# Reading a nanobody interface, one edit at a time

Target, a DUF3467 domain-containing protein from the Bacteroidota/Chlorobiota group (possibly one domain of it): MTLIEAERHENIVTVTTDTKKRMYAVIHLAVPAGFDPSDFDLTRVGAQSWTLTFDDATTAHRFKRLMDEAERLVAQESSKVAP

Starting binder, a nanobody numbered sequentially along the chain shown: EVQLVESGGGLVQPGGSLRLSCAASGGTSSSGFMGWFRQAPGKEREFVAAIWVLEGLTAYADSVKGRFTISADNSKNTAYLQMNSLKPEDTAVYYCAKKRPGSPPDWGQGTLVTVSS

Modelled complex:
């Protein structure tokens, strides 16, 4: 089950989350990592999907890596369920 | 060209409240973000709160969550920051920012908030 899905095309990352609350968490995670709201455009493209547009592809790639790491951590937490 | 004017700063005791306002003029688009950043002496500017009215999202820094509330009045092109339960560590110059899609952010001149007994 993918809780945070992020797809990058050039300077744009499309983020889809399992809930809107998780999108709040995505923004909350991104800010201390150096992706504050002054550095990107955010547009809703679906019920739980948003595009983030950055100044350049390098920054977008950095954001995508952050999202992939966040999904790995969430998936890792889910796999810790005891038998 | 968007011009941003902050107001509402001042001196307040710990535990007190202030309400900051940021009035935007020049650009009337409701899309994009409006928000607040702050810079304390000797520190880097840090994010405080943001609102994307059309997207239905708000965001807050951990240090202010539960104490500060951002809101907007689009008919007045104005954003507000209600600051409750103020602490000395909230002392800073508070800057308003507005980011329209496809443009660099616009910044206000800043309003000083001092929290001291």

The site on the target has three parts. A helix offers Tyr24, Ile27, His28 and Val31. A loop, Asp36 to Phe40, supplies Pro37 and Ser38. A strand runs from Asp41 to Arg44, with Trp50 on a strand nearby. The surface is largely nonpolar, with charge at Asp41 and Arg44.

Structures and outcomes alike come from computation on modelled interfaces; nobody has measured them at the bench. Each mutant is compared with the incumbent, the best design so far.

## Tryptophan in place of Glu55, proline in place of Ala59

Q: Both positions are in the binder's CDR2. Glu55 lies against the target's Leu42, Thr43 and Arg44, while Ala59 only grazes Ile27. Is this pair something I'd regret ordering, binding-wise?

A: No, predicted binding improves, and the mutant becomes the incumbent. Trp55 keeps the three strand contacts, adds Trp50, and its backbone hydrogen-bonds to Tyr24. Pro59 now rests on His28 and Val31. Two other backbone hydrogen bonds, from Gly56 to Lys20 and from Tyr60 to His28, disappear. The likely gain is more nonpolar surface, though the two edits can't be separated.

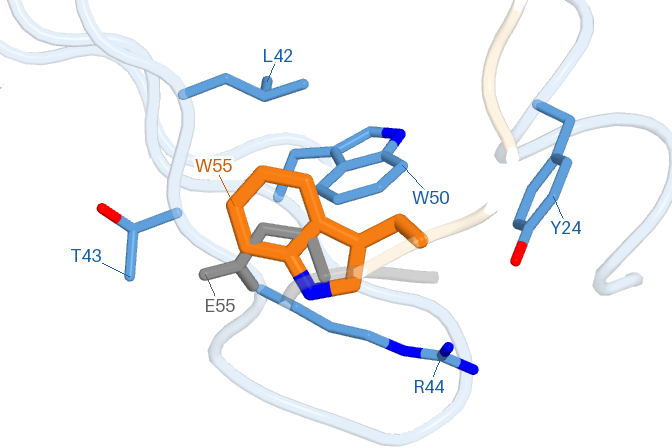
Close-up of tryptophan in place of Glu55 near the target's Tyr24, Leu42, Thr43, Arg44 and Trp50, with the old side chain gray, the new one orange and the target blue. In every panel, a dashed line is a polar contact in that particular model; the text goes by what most predictions agree on, which may be fewer bonds.

## Glutamate in place of Phe33, lysine in place of Leu57

Q: Phe33, in CDR1, covers the target's Pro37 and Ser38. Leu57, in CDR2, nestles among Tyr24, Ile27, His28 and Trp50. What happens to binding of the target when the binder carries both edits?

A: Binding is predicted to deteriorate badly, so the incumbent stays. The model finds no trustworthy placement for the mutant, so new contacts can't be read. A plausible reason is that both edits put charge where the target offers mostly nonpolar surface.

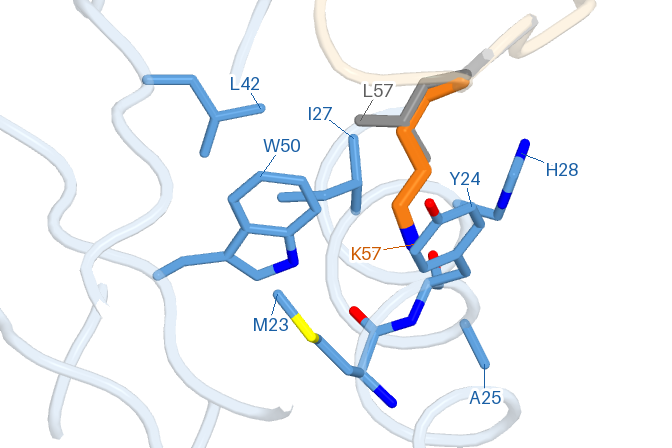
Close-up of lysine in place of Leu57, laid onto the earlier design's pose, near the target's Tyr24, Ile27, His28 and Trp50.

## Leucine in place of Phe33, methionine in place of Pro101

Q: Phe33 again covers the target's Pro37 and Ser38. Pro101, in CDR3, makes only slight contact with Asp41. Any binding penalty from this pair?

A: Yes, a penalty is predicted, and the incumbent is kept. The mutant's pose is too uncertain to give new contacts. Leucine is still nonpolar but lacks phenylalanine's aromatic ring, which may cost contact with the loop. The change at 101 could also contribute.

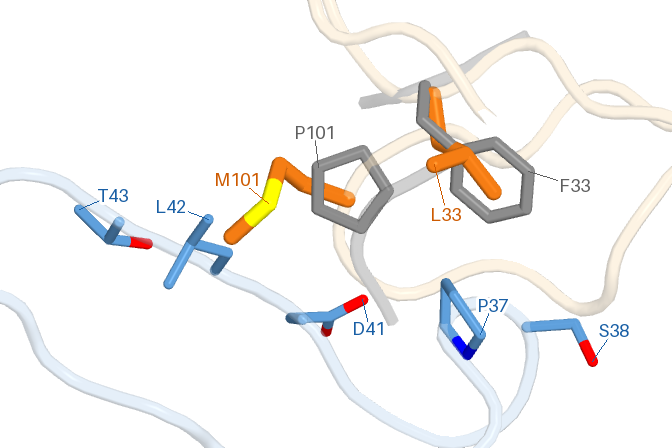
Close-up of leucine in place of Phe33 and methionine in place of Pro101, near the target's Pro37, Ser38 and Asp41.

## Alanine in place of Pro59, tyrosine in place of Lys99

Q: Pro59 rests on the target's His28 and Val31. Lys99, in CDR3, touches Ser38 and Phe40 and forms a salt bridge with Asp41. Is this pair something I'd regret ordering, binding-wise?

A: Very probably; predicted binding gets far worse, and the incumbent stands. No reliable pose emerges. Tyrosine has no positive charge to pair with Asp41, and alanine offers less nonpolar surface than proline. Either loss could matter, and this mutant doesn't say which dominates.

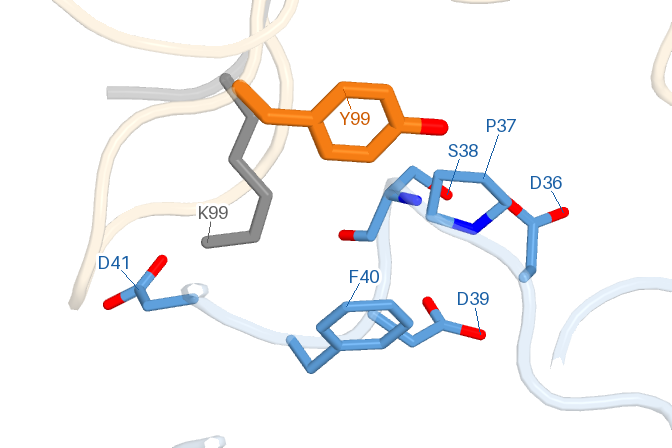
Close-up of tyrosine in place of Lys99, laid onto the earlier design's pose, near the target's Ser38, Phe40 and Asp41.

## Tyrosine in place of Arg100, asparagine in place of Gly102

Q: Both positions are in CDR3. Arg100 is only marginally in touch with the target's Asp41, whereas Gly102 makes a backbone hydrogen bond to that same residue. What happens to binding when the binder carries both edits?

A: Binding is predicted to improve, and the mutant becomes the incumbent. Yet the listed contacts are the same as before: Tyr100 is still marginal, and Asn102 keeps the backbone hydrogen bond to Asp41. The contacts therefore don't explain the gain, nor show which edit brings it.

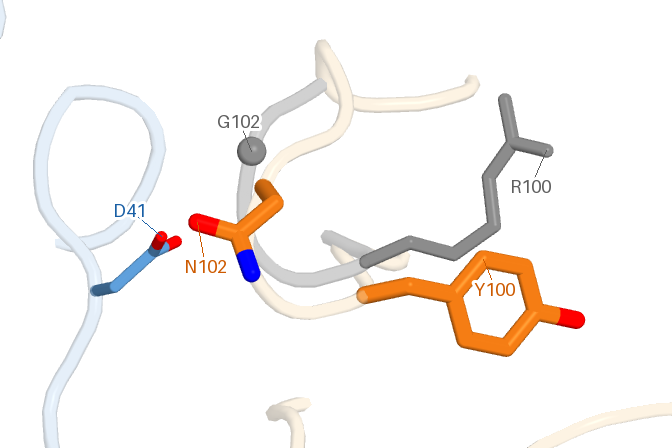
Close-up of asparagine in place of Gly102 and tyrosine in place of Arg100, near the target's Asp41.

## Methionine in place of Phe33

Q: Phe33 sits on the target's Pro37 and Ser38. Any binding penalty from this single edit?

A: None is predicted; it's a bonus, and the mutant takes over as the incumbent. Met33 touches the same two residues, and the binder's framework residue Phe37 gains contact with Ser38. Methionine is nonpolar and flexible, so it may settle against the loop more easily than a rigid ring. Because this edit stands alone, the predicted gain belongs to it.

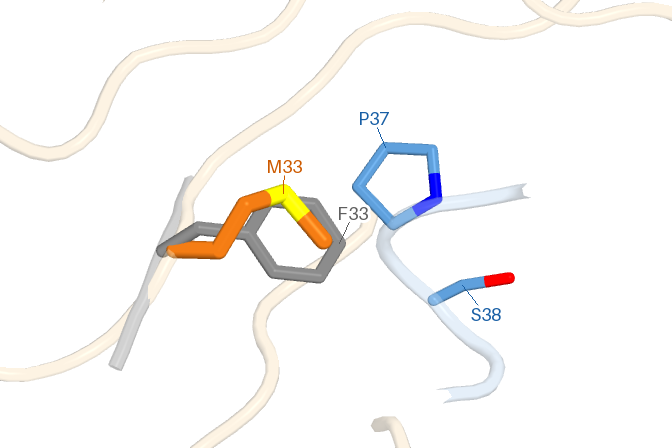
Close-up of methionine in place of Phe33, near the target's Pro37 and Ser38.

## Isoleucine in place of Trp52, glutamate in place of Pro105

Q: Trp52, in CDR2, spans the target's Pro37, Phe40 and Leu42. Pro105, in CDR3, leans on Ser38. Is this pair something I'd regret ordering, binding-wise?

A: Very likely; the computed binding is far worse, and the incumbent holds. The mutant has no dependable pose. Isoleucine is nonpolar but much smaller than tryptophan, so it probably covers less of the target. Glutamate's added charge may also hurt, and the two effects are tangled.

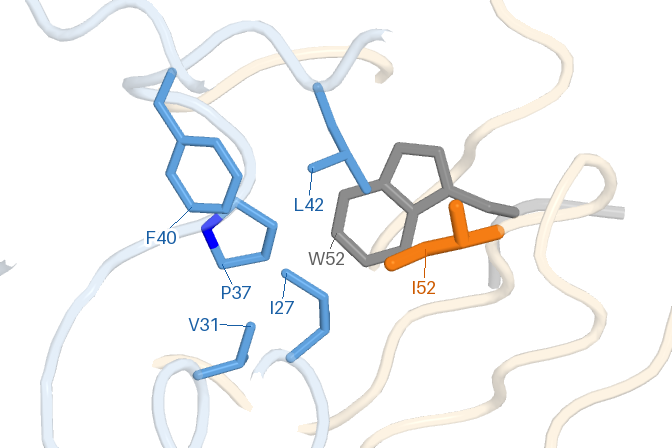
Close-up of isoleucine in place of Trp52, laid onto the earlier design's pose, near the target's Pro37, Phe40 and Leu42.

## Valine in place of Thr58, serine in place of Pro59

Q: In CDR2, Thr58 makes a backbone hydrogen bond to the target's His28, and Pro59 lies on His28 and Val31. What happens to binding with both edits in place?

A: Binding is expected to deteriorate sharply, and the incumbent stays. Val58 keeps the backbone hydrogen bond, but Ser59 only skims His28 and Val31, and the binder's Leu57 loses Trp50. Serine is small and polar, a likely poor match for Val31, though valine's share in the loss isn't isolated.

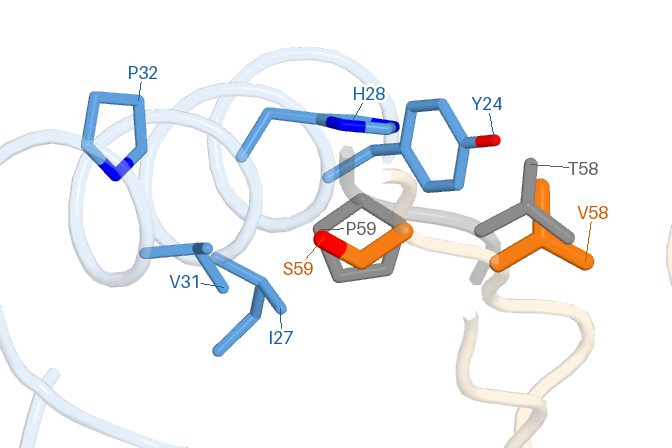
Close-up of serine in place of Pro59 and valine in place of Thr58, near the target's His28 and Val31.

## Threonine in place of Pro105

Q: Pro105 rests against the target's Ser38. Any binding penalty from this single edit?

A: None is predicted, and no bonus either; binding stays about level and the incumbent is retained. Thr105 still touches Ser38, and its side chain adds a hydrogen bond to that residue's backbone. The new bond may simply offset what is lost with proline's nonpolar surface.

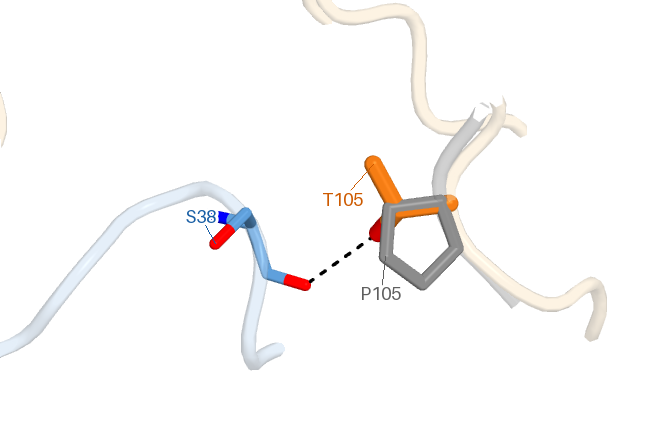
Close-up of threonine in place of Pro105, near the target's Ser38.

## Methionine in place of Trp52, glutamate in place of Pro59

Q: Trp52 covers the target's Pro37, Phe40 and Leu42, and Pro59 covers His28 and Val31. Is this pair something I'd regret ordering, binding-wise?

A: Very probably; predicted binding falls a long way, and the incumbent remains. The modelling yields no pose worth reading for contacts. Methionine lacks tryptophan's broad aromatic surface, and glutamate brings charge to a position facing Val31. Both are reasonable suspects, and neither is proven.

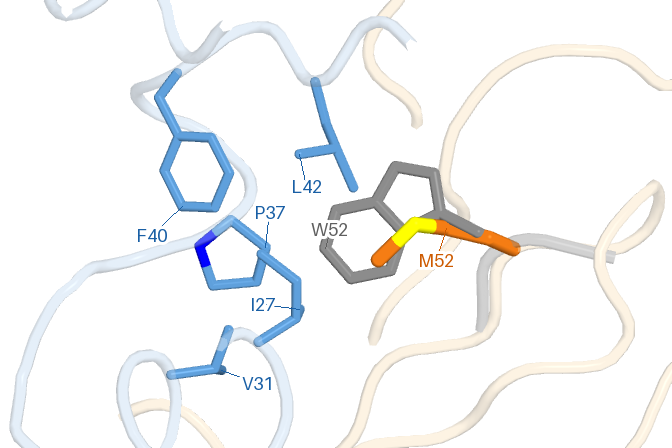
Close-up of methionine in place of Trp52, laid onto the earlier design's pose, near the target's Pro37, Phe40 and Leu42.

## Phenylalanine in place of Met33, glutamate in place of Trp55

Q: Met33 touches the target's Pro37 and Ser38. Trp55 spreads over Tyr24, Leu42, Arg44 and Trp50. What happens to binding when both positions return to their starting residues?

A: Binding is predicted to deteriorate greatly, and the incumbent stays. Phe33 recovers the same two contacts, but Glu55 keeps only Trp50, and the binder's Ala50 loses Pro37. The shrunken contact at 55 suggests that losing tryptophan's nonpolar surface matters, though the edits were made together.

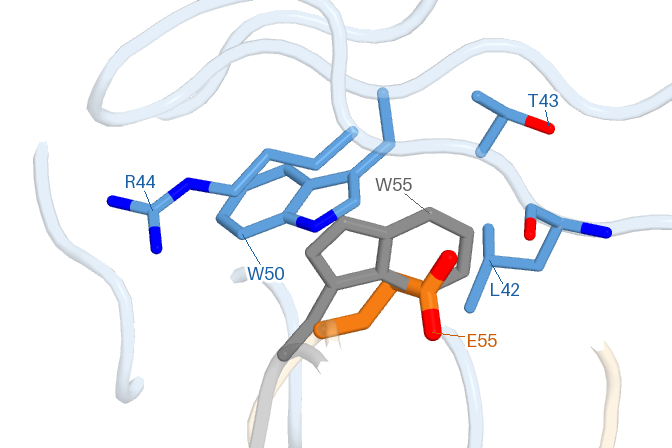
Close-up of glutamate in place of Trp55, with the old binder laid onto the new pose, near the target's Leu42, Thr43, Arg44 and Trp50.

## Valine in place of Trp52, histidine in place of Tyr100

Q: Trp52 spans the target's Pro37, Phe40 and Leu42, while Tyr100 makes only glancing contact with Asp41. Any binding penalty from this pair?

A: Yes, a heavy one is predicted, and the incumbent is unchanged. The pose is too uncertain to list new contacts. Valine is far smaller than tryptophan, so lost coverage is the likelier cause, given how little Tyr100 touches. That remains an inference.

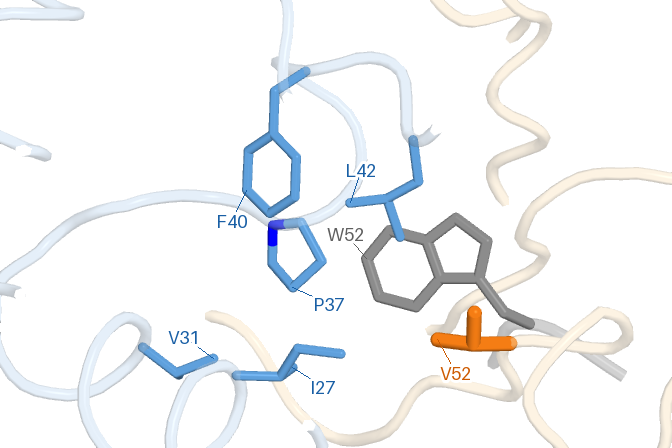
Close-up of valine in place of Trp52, near the target's Pro37, Phe40 and Leu42.

## Threonine in place of Ala50, methionine in place of Leu57

Q: Ala50, in CDR2, sits against the target's Pro37. Leu57 reaches Tyr24, Ile27, His28 and Trp50. Is this pair something I'd regret ordering, binding-wise?

A: Very likely; computed binding becomes far worse, and the incumbent stands. No firm pose is available. Methionine is nonpolar like leucine, so polarity can't be the complaint at 57. Threonine's extra bulk at 50 may crowd the interface, but the pair leaves this open.

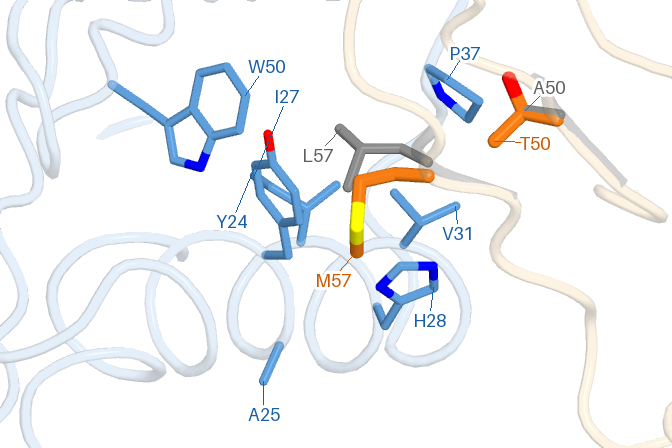
Close-up of methionine in place of Leu57 and threonine in place of Ala50, laid onto the earlier design's pose, near the target's Tyr24, Ile27, His28, Pro37 and Trp50.

## Phenylalanine in place of Trp52, valine in place of Trp55

Q: Trp52 covers the target's Pro37, Phe40 and Leu42. Trp55 covers Tyr24, Leu42, Arg44 and Trp50. What happens to binding when both tryptophans go?

A: Binding is predicted to deteriorate severely, and the incumbent is kept. The mutant's placement can't be trusted. Both replacements are nonpolar but smaller, which hints that size counts here as well as greasiness. How the loss divides between them is unknown.

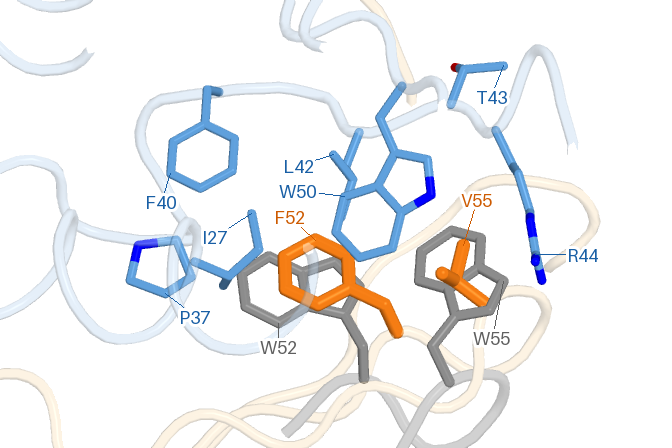
Close-up of valine in place of Trp55 and phenylalanine in place of Trp52, near the target's Pro37, Phe40, Leu42, Arg44 and Trp50.

## Glutamate in place of Trp55, alanine in place of Pro59

Q: Trp55 lies over the target's Tyr24, Leu42, Arg44 and Trp50, and Pro59 over His28 and Val31. Any binding penalty from restoring the starting residues here?

A: Yes, a clear penalty is predicted, and the incumbent stays. Glu55 meets Leu42, Thr43 and Arg44 but not Tyr24 or Trp50. Ala59 merely brushes Ile27 and His28. Elsewhere in the binder, Trp52 gains Ile27, while Leu57 gains Met23 and Leu42 but loses Ile27. The gains apparently don't replace the lost nonpolar cover at 55 and 59.

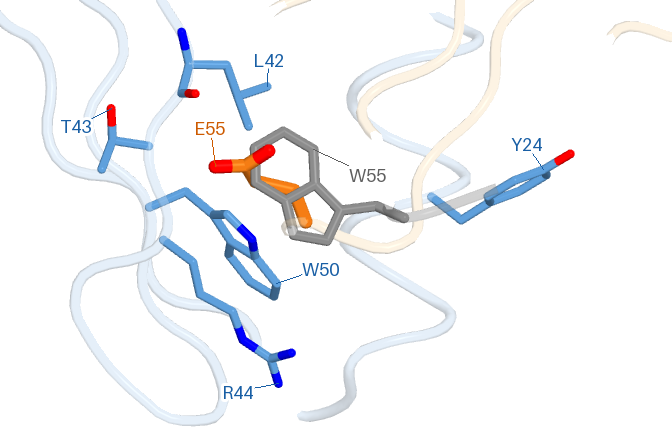
Close-up of glutamate in place of Trp55, near the target's Tyr24, Leu42, Thr43, Arg44 and Trp50.

## Histidine in place of Pro59

Q: Pro59 sits on the target's His28 and Val31. Is this single edit something I'd regret ordering, binding-wise?

A: Very probably; predicted binding gets far worse, and the incumbent holds. No confident contacts can be given. Histidine is larger than proline but polar, which probably suits Val31 poorly. With nothing else changed, the predicted loss belongs to this edit.

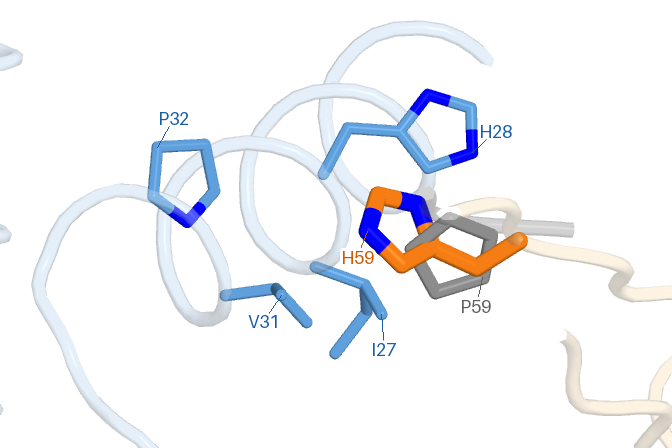
Close-up of histidine in place of Pro59, near the target's Ile27, His28 and Val31.

## Tyrosine in place of Leu57, asparagine in place of Lys99

Q: Leu57 fits among the target's Tyr24, Ile27, His28 and Trp50. Lys99 touches Ser38 and Phe40 and bridges to Asp41. What happens to binding when the binder carries both edits?

A: Binding is expected to deteriorate markedly, and the incumbent stays. The model offers no secure pose. Asparagine is uncharged, so the salt bridge to Asp41 can't form. Tyrosine is bulkier and more polar than leucine, so it may also fit badly.

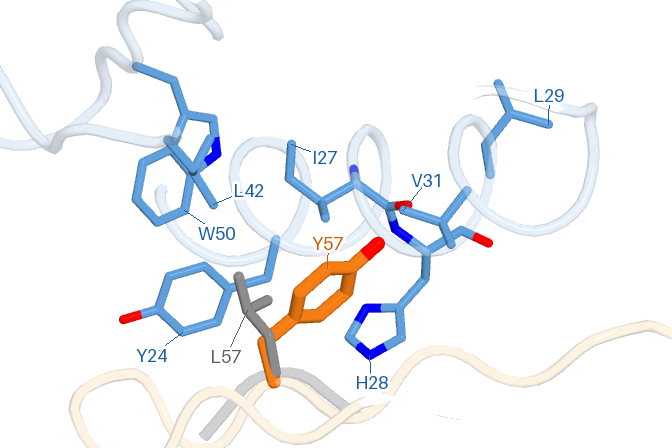
Close-up of tyrosine in place of Leu57, laid onto the earlier design's pose, near the target's Tyr24, Ile27, His28 and Trp50.

## Methionine in place of Pro59, aspartate in place of Tyr100

Q: Pro59 rests on the target's His28 and Val31, and Tyr100 has only faint contact with Asp41. Any binding penalty from this pair?

A: None is predicted; it's a bonus, and the mutant becomes the incumbent. Met59 holds His28 and Val31, and Asp100 stays marginal. Ala50 loses its full contact with Pro37, and Leu57 loses Trp50. Methionine's nonpolar side chain suits Val31, but the contacts don't account for the improvement or credit either edit.

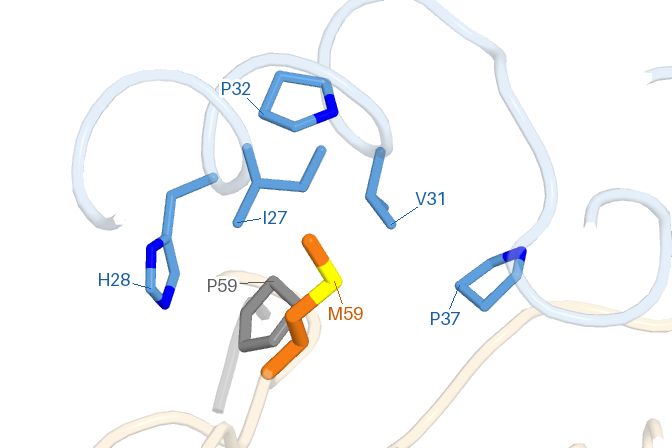
Close-up of methionine in place of Pro59, near the target's Ile27, His28 and Val31.

## Valine in place of Ala50, methionine in place of Lys99

Q: Ala50 now barely meets the target's Pro37. Lys99 touches Ser38 and Phe40 and holds its salt bridge with Asp41. Is this pair something I'd regret ordering, binding-wise?

A: Very likely; predicted binding drops steeply, and the incumbent remains. There is no pose sound enough to read. Methionine can't replace lysine's charge opposite Asp41, a probable cause, though valine's added bulk at 50 may play a part.

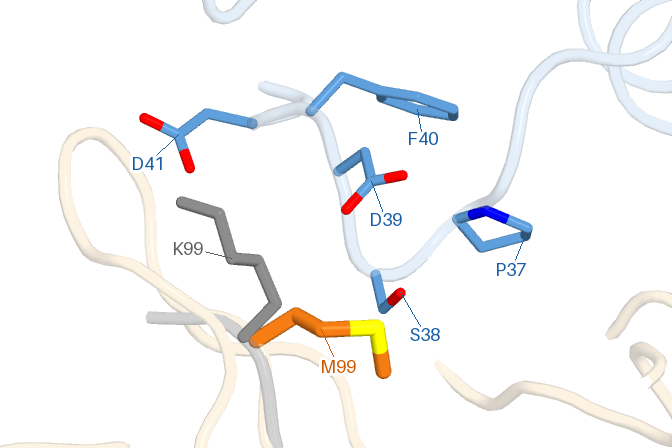
Close-up of methionine in place of Lys99, laid onto the earlier design's pose, near the target's Ser38, Phe40 and Asp41.

## The overall best

The last incumbent carries Met33, Trp55, Met59, Asp100 and Asn102, and its predicted binding is far better than the start's. In its confident model, Trp55 also hydrogen-bonds through its side chain to the backbone of the target's Leu42.

Final binder: EVQLVESGGGLVQPGGSLRLSCAASGGTSSSGMMGWFRQAPGKEREFVAAIWVLWGLTMYADSVKGRFTISADNSKNTAYLQMNSLKPEDTAVYYCAKKDPNSPPDWGQGTLVTVSS

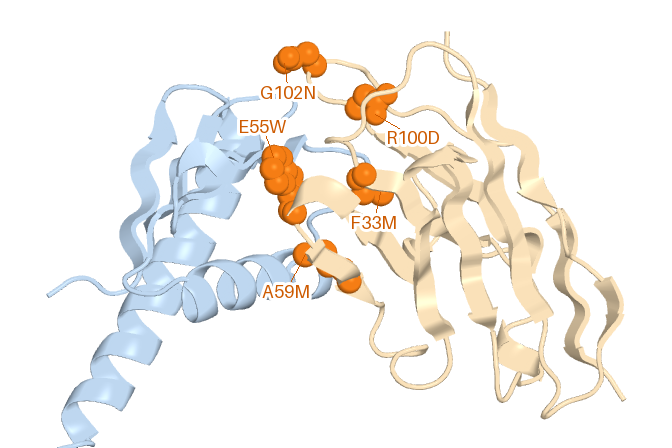
The whole final complex, with the target pale blue, the binder pale orange and the side chains that differ from the start shown as orange spheres.

## What this target wants from a binder

The predictions favor broad nonpolar cover with one well-placed positive charge. At 55, tryptophan is preferred over glutamate and valine, spanning Leu42 to Arg44 and Trp50. At 52, keep tryptophan: isoleucine, methionine, valine and phenylalanine all appear in much weaker mutants, though always beside another edit.

At 33, methionine is favored over phenylalanine against Pro37 and Ser38; the mutants with leucine or glutamate do worse, with a second edit in each. At 59, facing His28 and Val31, methionine and proline appear in the improved designs. Histidine alone is predicted to hurt, and mutants with alanine, serine or glutamate there also lose. At 57, leucine is the safe choice, since lysine, methionine and tyrosine all come with large losses in paired edits.

At 99, keep lysine for Asp41. Tyrosine, asparagine and methionine all give up the charge, and their mutants fall far behind, again in pairs. Position 50 seems best left as alanine, with the same doubt. Position 105 tolerates threonine, while glutamate there is untested on its own. The backbone hydrogen bonds from 58 to His28 and from 102 to Asp41 are worth preserving, but keeping the first doesn't rescue a mutant by itself. Position 100 touches little, and its best residue remains unsettled.

The main things to avoid are charge or polarity against the helix, small side chains in place of the tryptophans, and loss of the positive charge opposite Asp41.